The binder covered a stretch of β-strands on the target, a nuclear transport factor 2 family protein from Bacillales, together with nearby loops. This surface mixed threonines and aliphatic side chains with a largely basic set of charged residues. All structures and binding outcomes described here were computed, and none was measured.

Target sequence: MNQITSETIKTADTWVEFSNQKNLERLSAVTAEKLALEGPKGTGVINHQELGEWMKRANLKLTTIKRYARGQFIVLEQTGTWLNDDDSVKGTGIVFTVFKIADGKVTFLARYDHDKDKAFEVSGLSDEDRIKSEPL

Starting binder, an 88-residue minibinder: MSLFYADIEFLSFEEVEAIFEELAAYLKGKPGAKEELAELERAKEEIARLLRRLERAGKRGSEEYRNVLEVLRYVLEAVVEIYEEYGP

A model of the two together, with the target as the first chain:
């Protein structure tokens, strides 16, 4: 596995950890000043303030169960849990998160509910890019 | 081998947990699987906690419960895939 792919995985995992911690300062440090965000309404650009507003409202926890990565792109296959303000369960599901990483920072983010094929289309990755647990 | 994988979509919470624990115990003896297994164990514990919370709330028969259990079954399928890669 080359150095660029290794750095991509590390940055993506760090981003998810900081997002789960709701730590905007640390999350911003690993996010580009202008983050390209693809969603159901199309592609937009958000800054760190907008990212922080989303983080405070979403109350989402993501746990990664598989990674697919090559070069600057990574797809994370994750379980997601959405909680209400009183910590009751709002929902759960399988999410595929796509990141593009440059210079230790997330520059692109997309999430797809149970849609692996779309995540692979956006990232250019496939099942052959799956990262297995092995020492390097 | 195939005995553990039949009809995952129909397994109860207790059956999913039992199979997960059996496969995880096997995989802990395989050096190449440890990081993936640890992540799957974290996912399983999070989802199982939600199921137990729903049970305590009397929602075992609810659509919420069925949906959460489907996610747990998905996690079990991921463990089975690892087992097939590192197994016999």
């Amino acid at each position: 596995m080359n150095q660029i792919t290794s750095e991509t995985i590390k940055t993506a995992d760090t981003w998810v950890e900081f997002s789960n911690q709701k730590n905007l300062e640390r999350l911003s440090a690993v996010t580009a000043e202008k983050l390209a965000l693809e969603g159901p309404k199309g592609t937009g650009v958000i800054n760190h303030q907008e990212l922080g507003e989303w983080m405070k409202r979403a109350n989402l926890k993501l746990t990664t169960i598989k990674r697919y990565a090559r070069g600057q792109f990574i797809v994370l296959e994750q379980t997601g849990t959405w909680l209400n303000d009183d910590d009751s369960v709002k929902g759960t599901g399988i999410v595929f998160t796509v990141f593009k990483i440059a210079d230790g920072k997330v520059t692109f983010l997309a999430r797809y509910d149970h849609d692996k094929d779309k995540a692979f289309e956006v990232s250019g990755l496939s099942d052959e890019d799956r990262i297995k647990s092995e020492p390097l | 081998m195939s005995l553990f994988y039949a009809d995952i979509e129909f397994l109860s919470f207790e059956e999913v947990e039992a199979i997960f624990e059996e496969l995880a115990a096997y995989l802990k003896g395989k050096p190449g699987a440890k990081e993936e297994l640890a992540e799957l164990e974290r996912a399983k514990e999070e989802i199982a906690r939600l199921l137990r919370r729903l049970e305590r709330a009397g929602k075992r028969g609810s659509e919420e419960y069925r949906n959460v259990l489907e996610v747990l079954r998905y996690v079990l399928e991921a463990v089975v895939e690892i087992y097939e890669e590192y197994g016999p």

The binder met the target with its second and third helices. Binder L40, L50, V71 and Y74 lay against the strands and an adjoining loop, while E36, E39, E81 and E85 formed salt bridges with target K66, R67 and R130. At each step, mutations were introduced into the parent, the best design up to that point, and the variant was compared with it.

Due to E36L+Y74F, the first step, the interaction was predicted to be undermined. In the parent, binder E36 paired with target R130 and made a backbone hydrogen bond with S133, while binder Y74 rested on I65, E77 and I94 and hydrogen-bonded to E77. The mutations removed both the charge and the hydroxyl, and the variant could not be placed reliably. Their separate effects remained unknown.

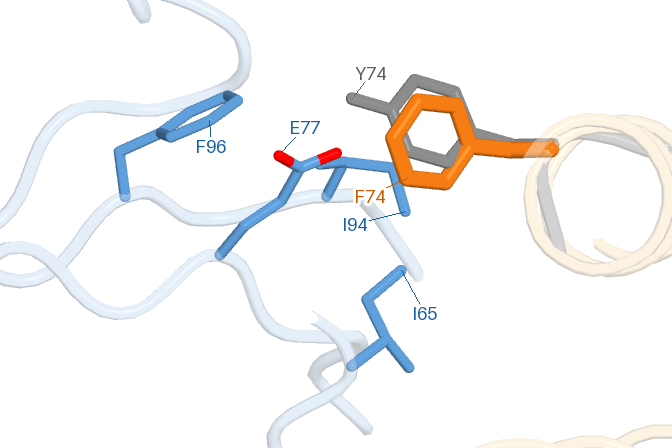
Y74F overlaid on the parent's pose near target I65, E77, I94 and F96, with the old side chain in gray, the new one in orange and target residues in blue. These views use one predicted model apiece and draw its polar contacts as dashes; the description keeps to bonds found in a majority of the models.

Given G32S+E46S, the model expected essentially unaltered binding, and the parent was retained. Binder residue 32, in helix 2, only grazed target S133 as either glycine or serine. Shortening E46 gave up its contact with target K61, which suggested that this contact contributed little in the starting design.

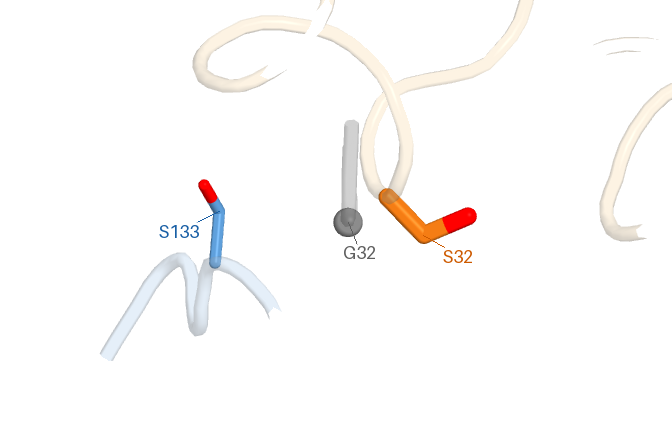
G32S beside target S133.

Owing to V75A, the modelled complex weakened. Binder V75, in helix 3, made only marginal contact with target T79, yet the alanine variant had no dependable binding pose. So small a contact hardly explained the result, although the valine may have helped to support the binder's own helices.

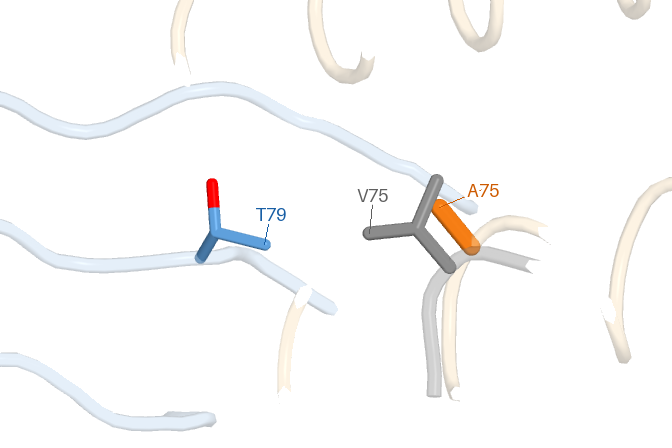
V75A near target T79.

Due to E36V+Y74F, the predicted interaction was undermined. Valine could no more pair with target R130 than leucine could, and phenylalanine again lacked the hydroxyl that reached target E77. The binder's placement became uncertain. Because this variant and the first both carried Y74F, neither isolated the role of E36.

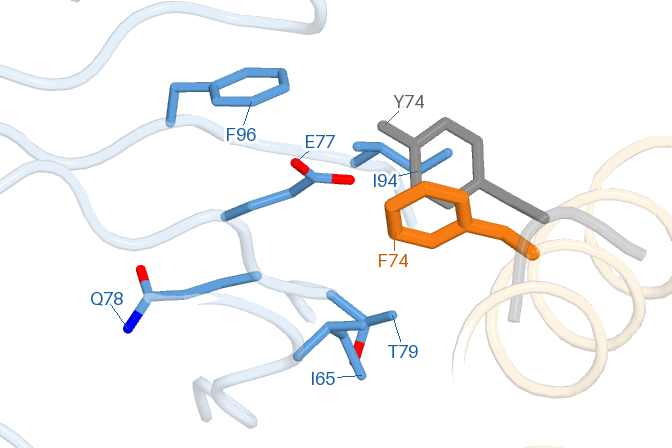
Y74F among target I65, E77, T79, I94 and F96.

Given E36I+A43P, binding was expected to diminish. Isoleucine removed the carboxylate facing target R130, and proline replaced an alanine that lay against target T63. No reliable pose emerged. Proline lacks the backbone NH needed within a helix, so distortion of helix 2 was as plausible a cause as the lost salt bridge.

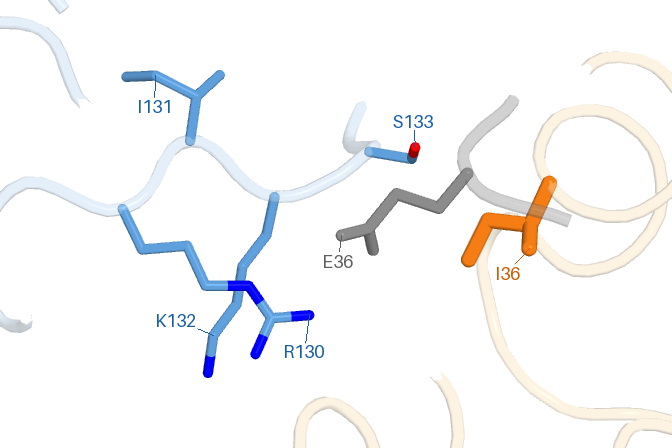
E36I overlaid on the parent's pose near target R130, I131, K132 and S133.

Owing to I47Q, the modelled complex strengthened greatly, and this variant became the parent. The isoleucine in helix 2 had scarcely reached target T81, whereas glutamine hydrogen-bonded to target T92. Binder E46 also gained a hydrogen bond to T63, while A43 lost its contact with that residue. A flexible, polar side chain probably suited this patch of threonines, which offer hydroxyls as well as methyl groups.

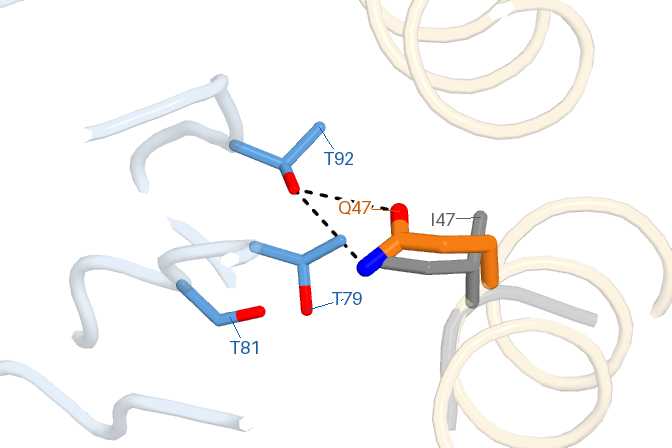
I47Q facing target T79, T81 and T92.

Due to G32E, the interaction was predicted to be largely undisturbed. The glycine had brushed target S133, E134 and P135. The glutamate variant made a backbone hydrogen bond with S133, and binder E85 gained a salt bridge to K132. These peripheral additions brought no clear benefit, and the mutation was not kept.

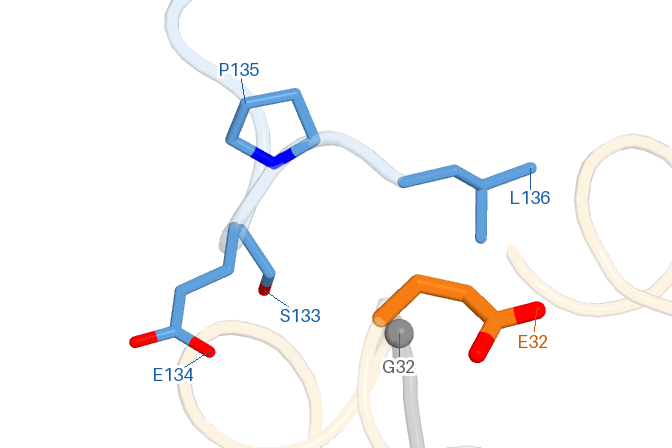
G32E alongside target S133, E134, P135 and L136.

Given Y74E, the model expected greatly diminished binding. The tyrosine in helix 3 had covered target I65 and I94 and hydrogen-bonded to E77, whereas the variant found no trustworthy pose. Glutamate removed the aromatic surface and would have brought a negative charge close to E77, either of which could have been costly.

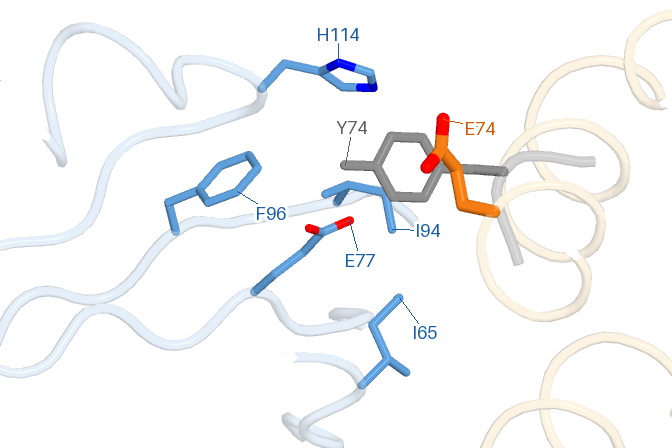
Y74E near target I65, E77, I94, F96 and H114.

Owing to Y74A, the computed complex weakened sharply. Alanine kept contact with target I94 but lost I65 and E77. Binder A78 now touched K66, and E85 exchanged its salt bridge to R130 for simple contact with K132. Since alanine introduced no charge, the loss of the tyrosine itself appeared sufficient to do serious harm.

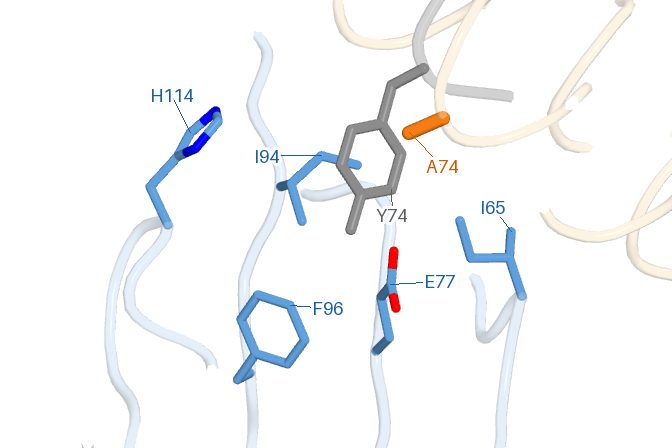
Y74A near target I65, E77, I94, F96 and H114.

Due to E46Q+E81R, the predicted interaction was severely undermined. Binder Q46 preserved the hydrogen bond to target T63 and lay against that residue, and E35 gained a backbone hydrogen bond with S133. In helix 3, however, R81 lost the salt bridge that glutamate had made with target K66 and found no lasting partner. Charge reversal beside a lysine was the likelier cause, although the mutations were not tested separately.

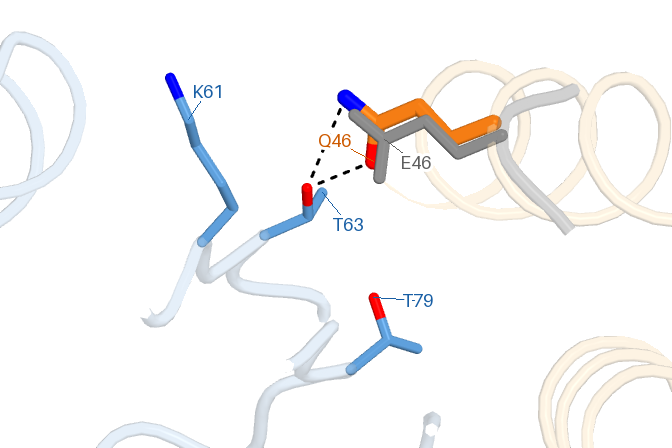
E46Q near target K61, T63 and T79.

Given E64L, binding was expected to improve, and the mutation joined I47Q in the parent. The glutamate in helix 3 had no persistent partner on the target, while leucine lightly touched V89, K90 and G91. Binder E36 gained contact with K132, and V68 drew back from T92. Q47 lost its hydrogen bond to T92 but stayed against it, so that bond was apparently dispensable. A nonpolar residue may have suited the neighbourhood of V89, though such light contacts were only a partial explanation.

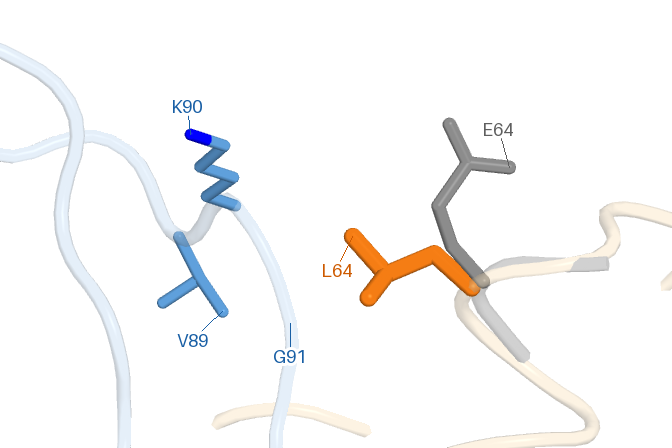
E64L beside target V89, K90 and G91.

Owing to N67Y, the modelled complex weakened. The asparagine in helix 3 had hydrogen-bonded to both the backbone and the side chain of target T92, which tyrosine merely skimmed. Binder Q47 recovered its hydrogen bond to T92 and V68 its contact, without making up the difference. The compact amide probably matched the exposed polar groups of this strand in a way that a bulky ring could not.

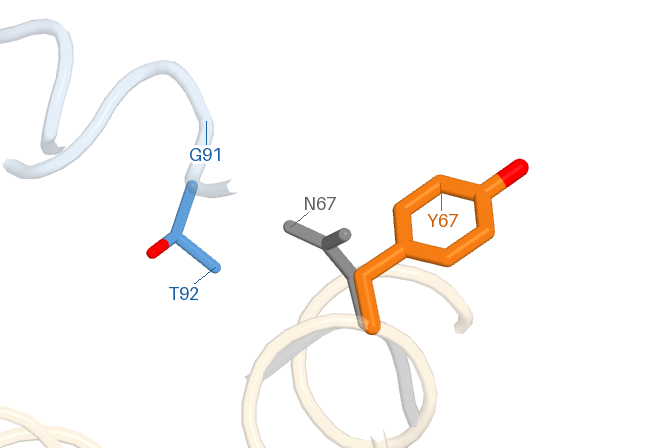
N67Y next to target G91 and T92.

Due to E35R+Y74S, the interaction was predicted to be undermined. Binder E35 had only brushed target S133, and arginine formed a salt bridge with D13 but also approached the like-charged R67. Serine at position 74 retained I94 while losing I65 and E77, much as alanine had. Other contacts shifted too, including gains at target T92 and K66. The missing tyrosine was a plausible cause, but the share due to E35R was unresolved.

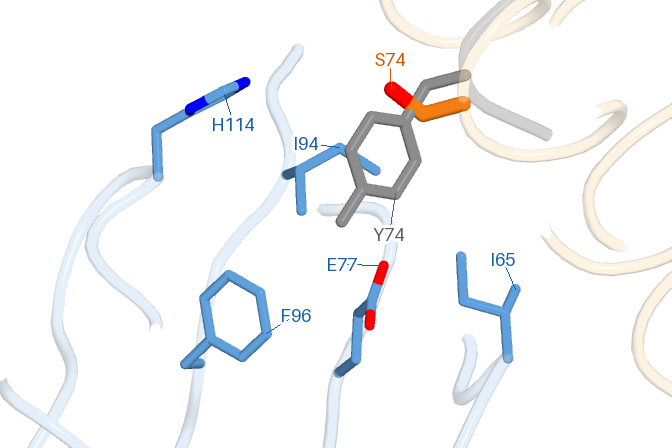
Y74S near target I65, E77, I94, F96 and H114.

Given Q47F, the model expected far poorer binding. Phenylalanine lay against target T79 as well as T92, and binder N67 gained packing with T92. However, binder E46 lost its hydrogen bond and contact with T63, and P31 lost target L136. The rigid ring may have displaced helix 2. Together with the earlier isoleucine, this suggested that the site preferred a flexible amide to hydrophobic bulk.

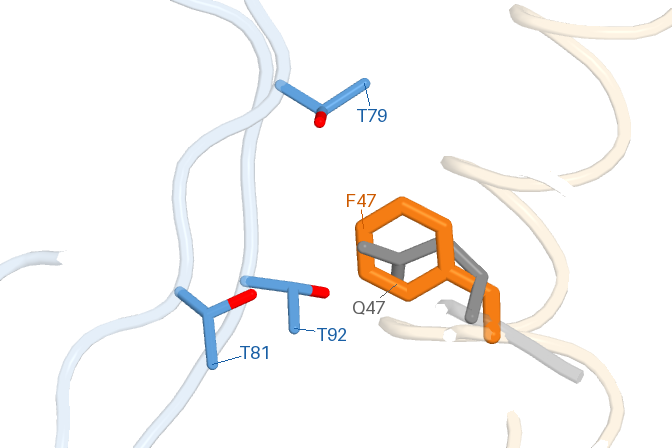
Q47F facing target T79, T81 and T92.

Owing to E39Q+V68I, the computed complex strengthened, and both mutations were carried forward. In helix 2, Q39 replaced the salt bridge to target R67 with a hydrogen bond. In helix 3, the longer isoleucine settled against target T92, which valine had only just reached. Binder E35 also made closer contact with S133, while P31 lost L136. Better packing at T92 was a reasonable explanation, but neither mutation could be credited alone.

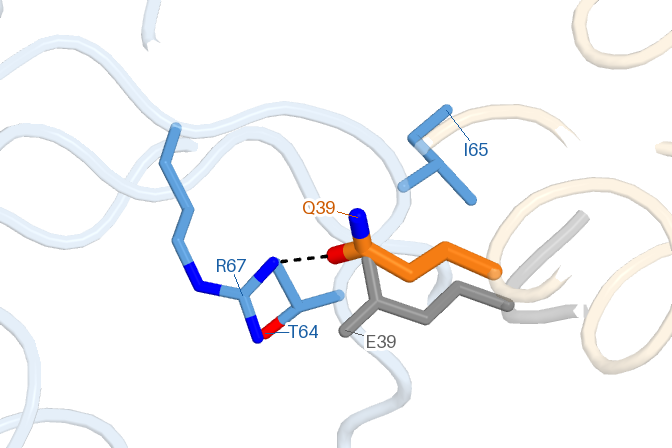
E39Q near target T64, I65 and R67.

Due to E85K, the predicted interaction was undermined, and the parent was retained. Binder E85, in helix 3, had formed salt bridges with target R130 and K132. Lysine lost these and placed a positive charge near K132. Binder Q47 gained a hydrogen bond to T81, while Y74 lost a contact it had acquired with H114. The result was consistent with this basic loop favoring an acidic partner.

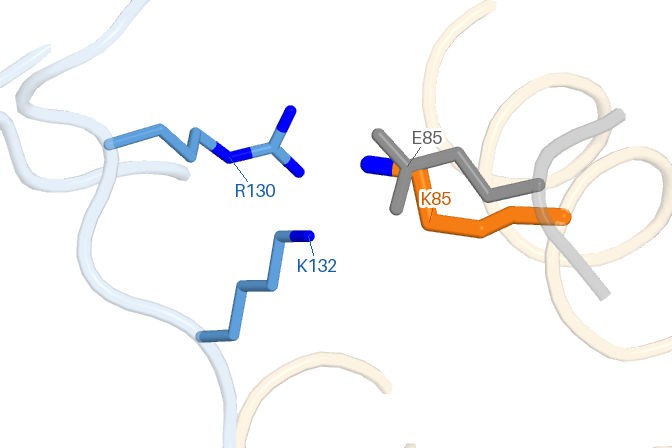
E85K facing target R130 and K132.

The best design overall therefore carried E39Q+I47Q+E64L+V68I. It was predicted to bind far better than the starting design, and its interface was modelled with confidence.

Final binder sequence: MSLFYADIEFLSFEEVEAIFEELAAYLKGKPGAKEELAQLERAKEEQARLLRRLERAGKRGSELYRNILEVLRYVLEAVVEIYEEYGP

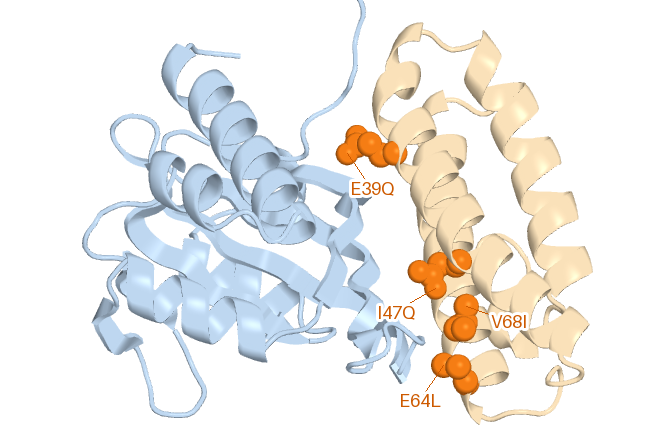
The whole final complex, with the target in pale blue, the binder in pale orange and side chains that differ from the start as orange spheres.

Taken together, the predictions favored a binder with tyrosine at position 74, covering target I65 and I94 and hydrogen-bonding to E77. Around target T92 they favored amides at binder positions 47 and 67, accompanied by aliphatic packing from I68 and V71. Leucines at 40, 50 and 64 completed the nonpolar contacts with target I65 and V89. The basic residues were best met by glutamate at binder 85, facing R130 and K132, and probably at 36 and 81, facing R130 and K66, although these last two were changed only in combination. A neutral glutamine at 39 served opposite target R67, and E46 engaged K61 and T63, while position 32 made little difference.

The predictions argued against small or acidic residues at binder position 74, aromatic rings at 47 or 67, shortening V75, and positive charge at 85. With less certainty, they also disfavored arginine at 81, hydrophobic residues at 36 and proline within helix 2.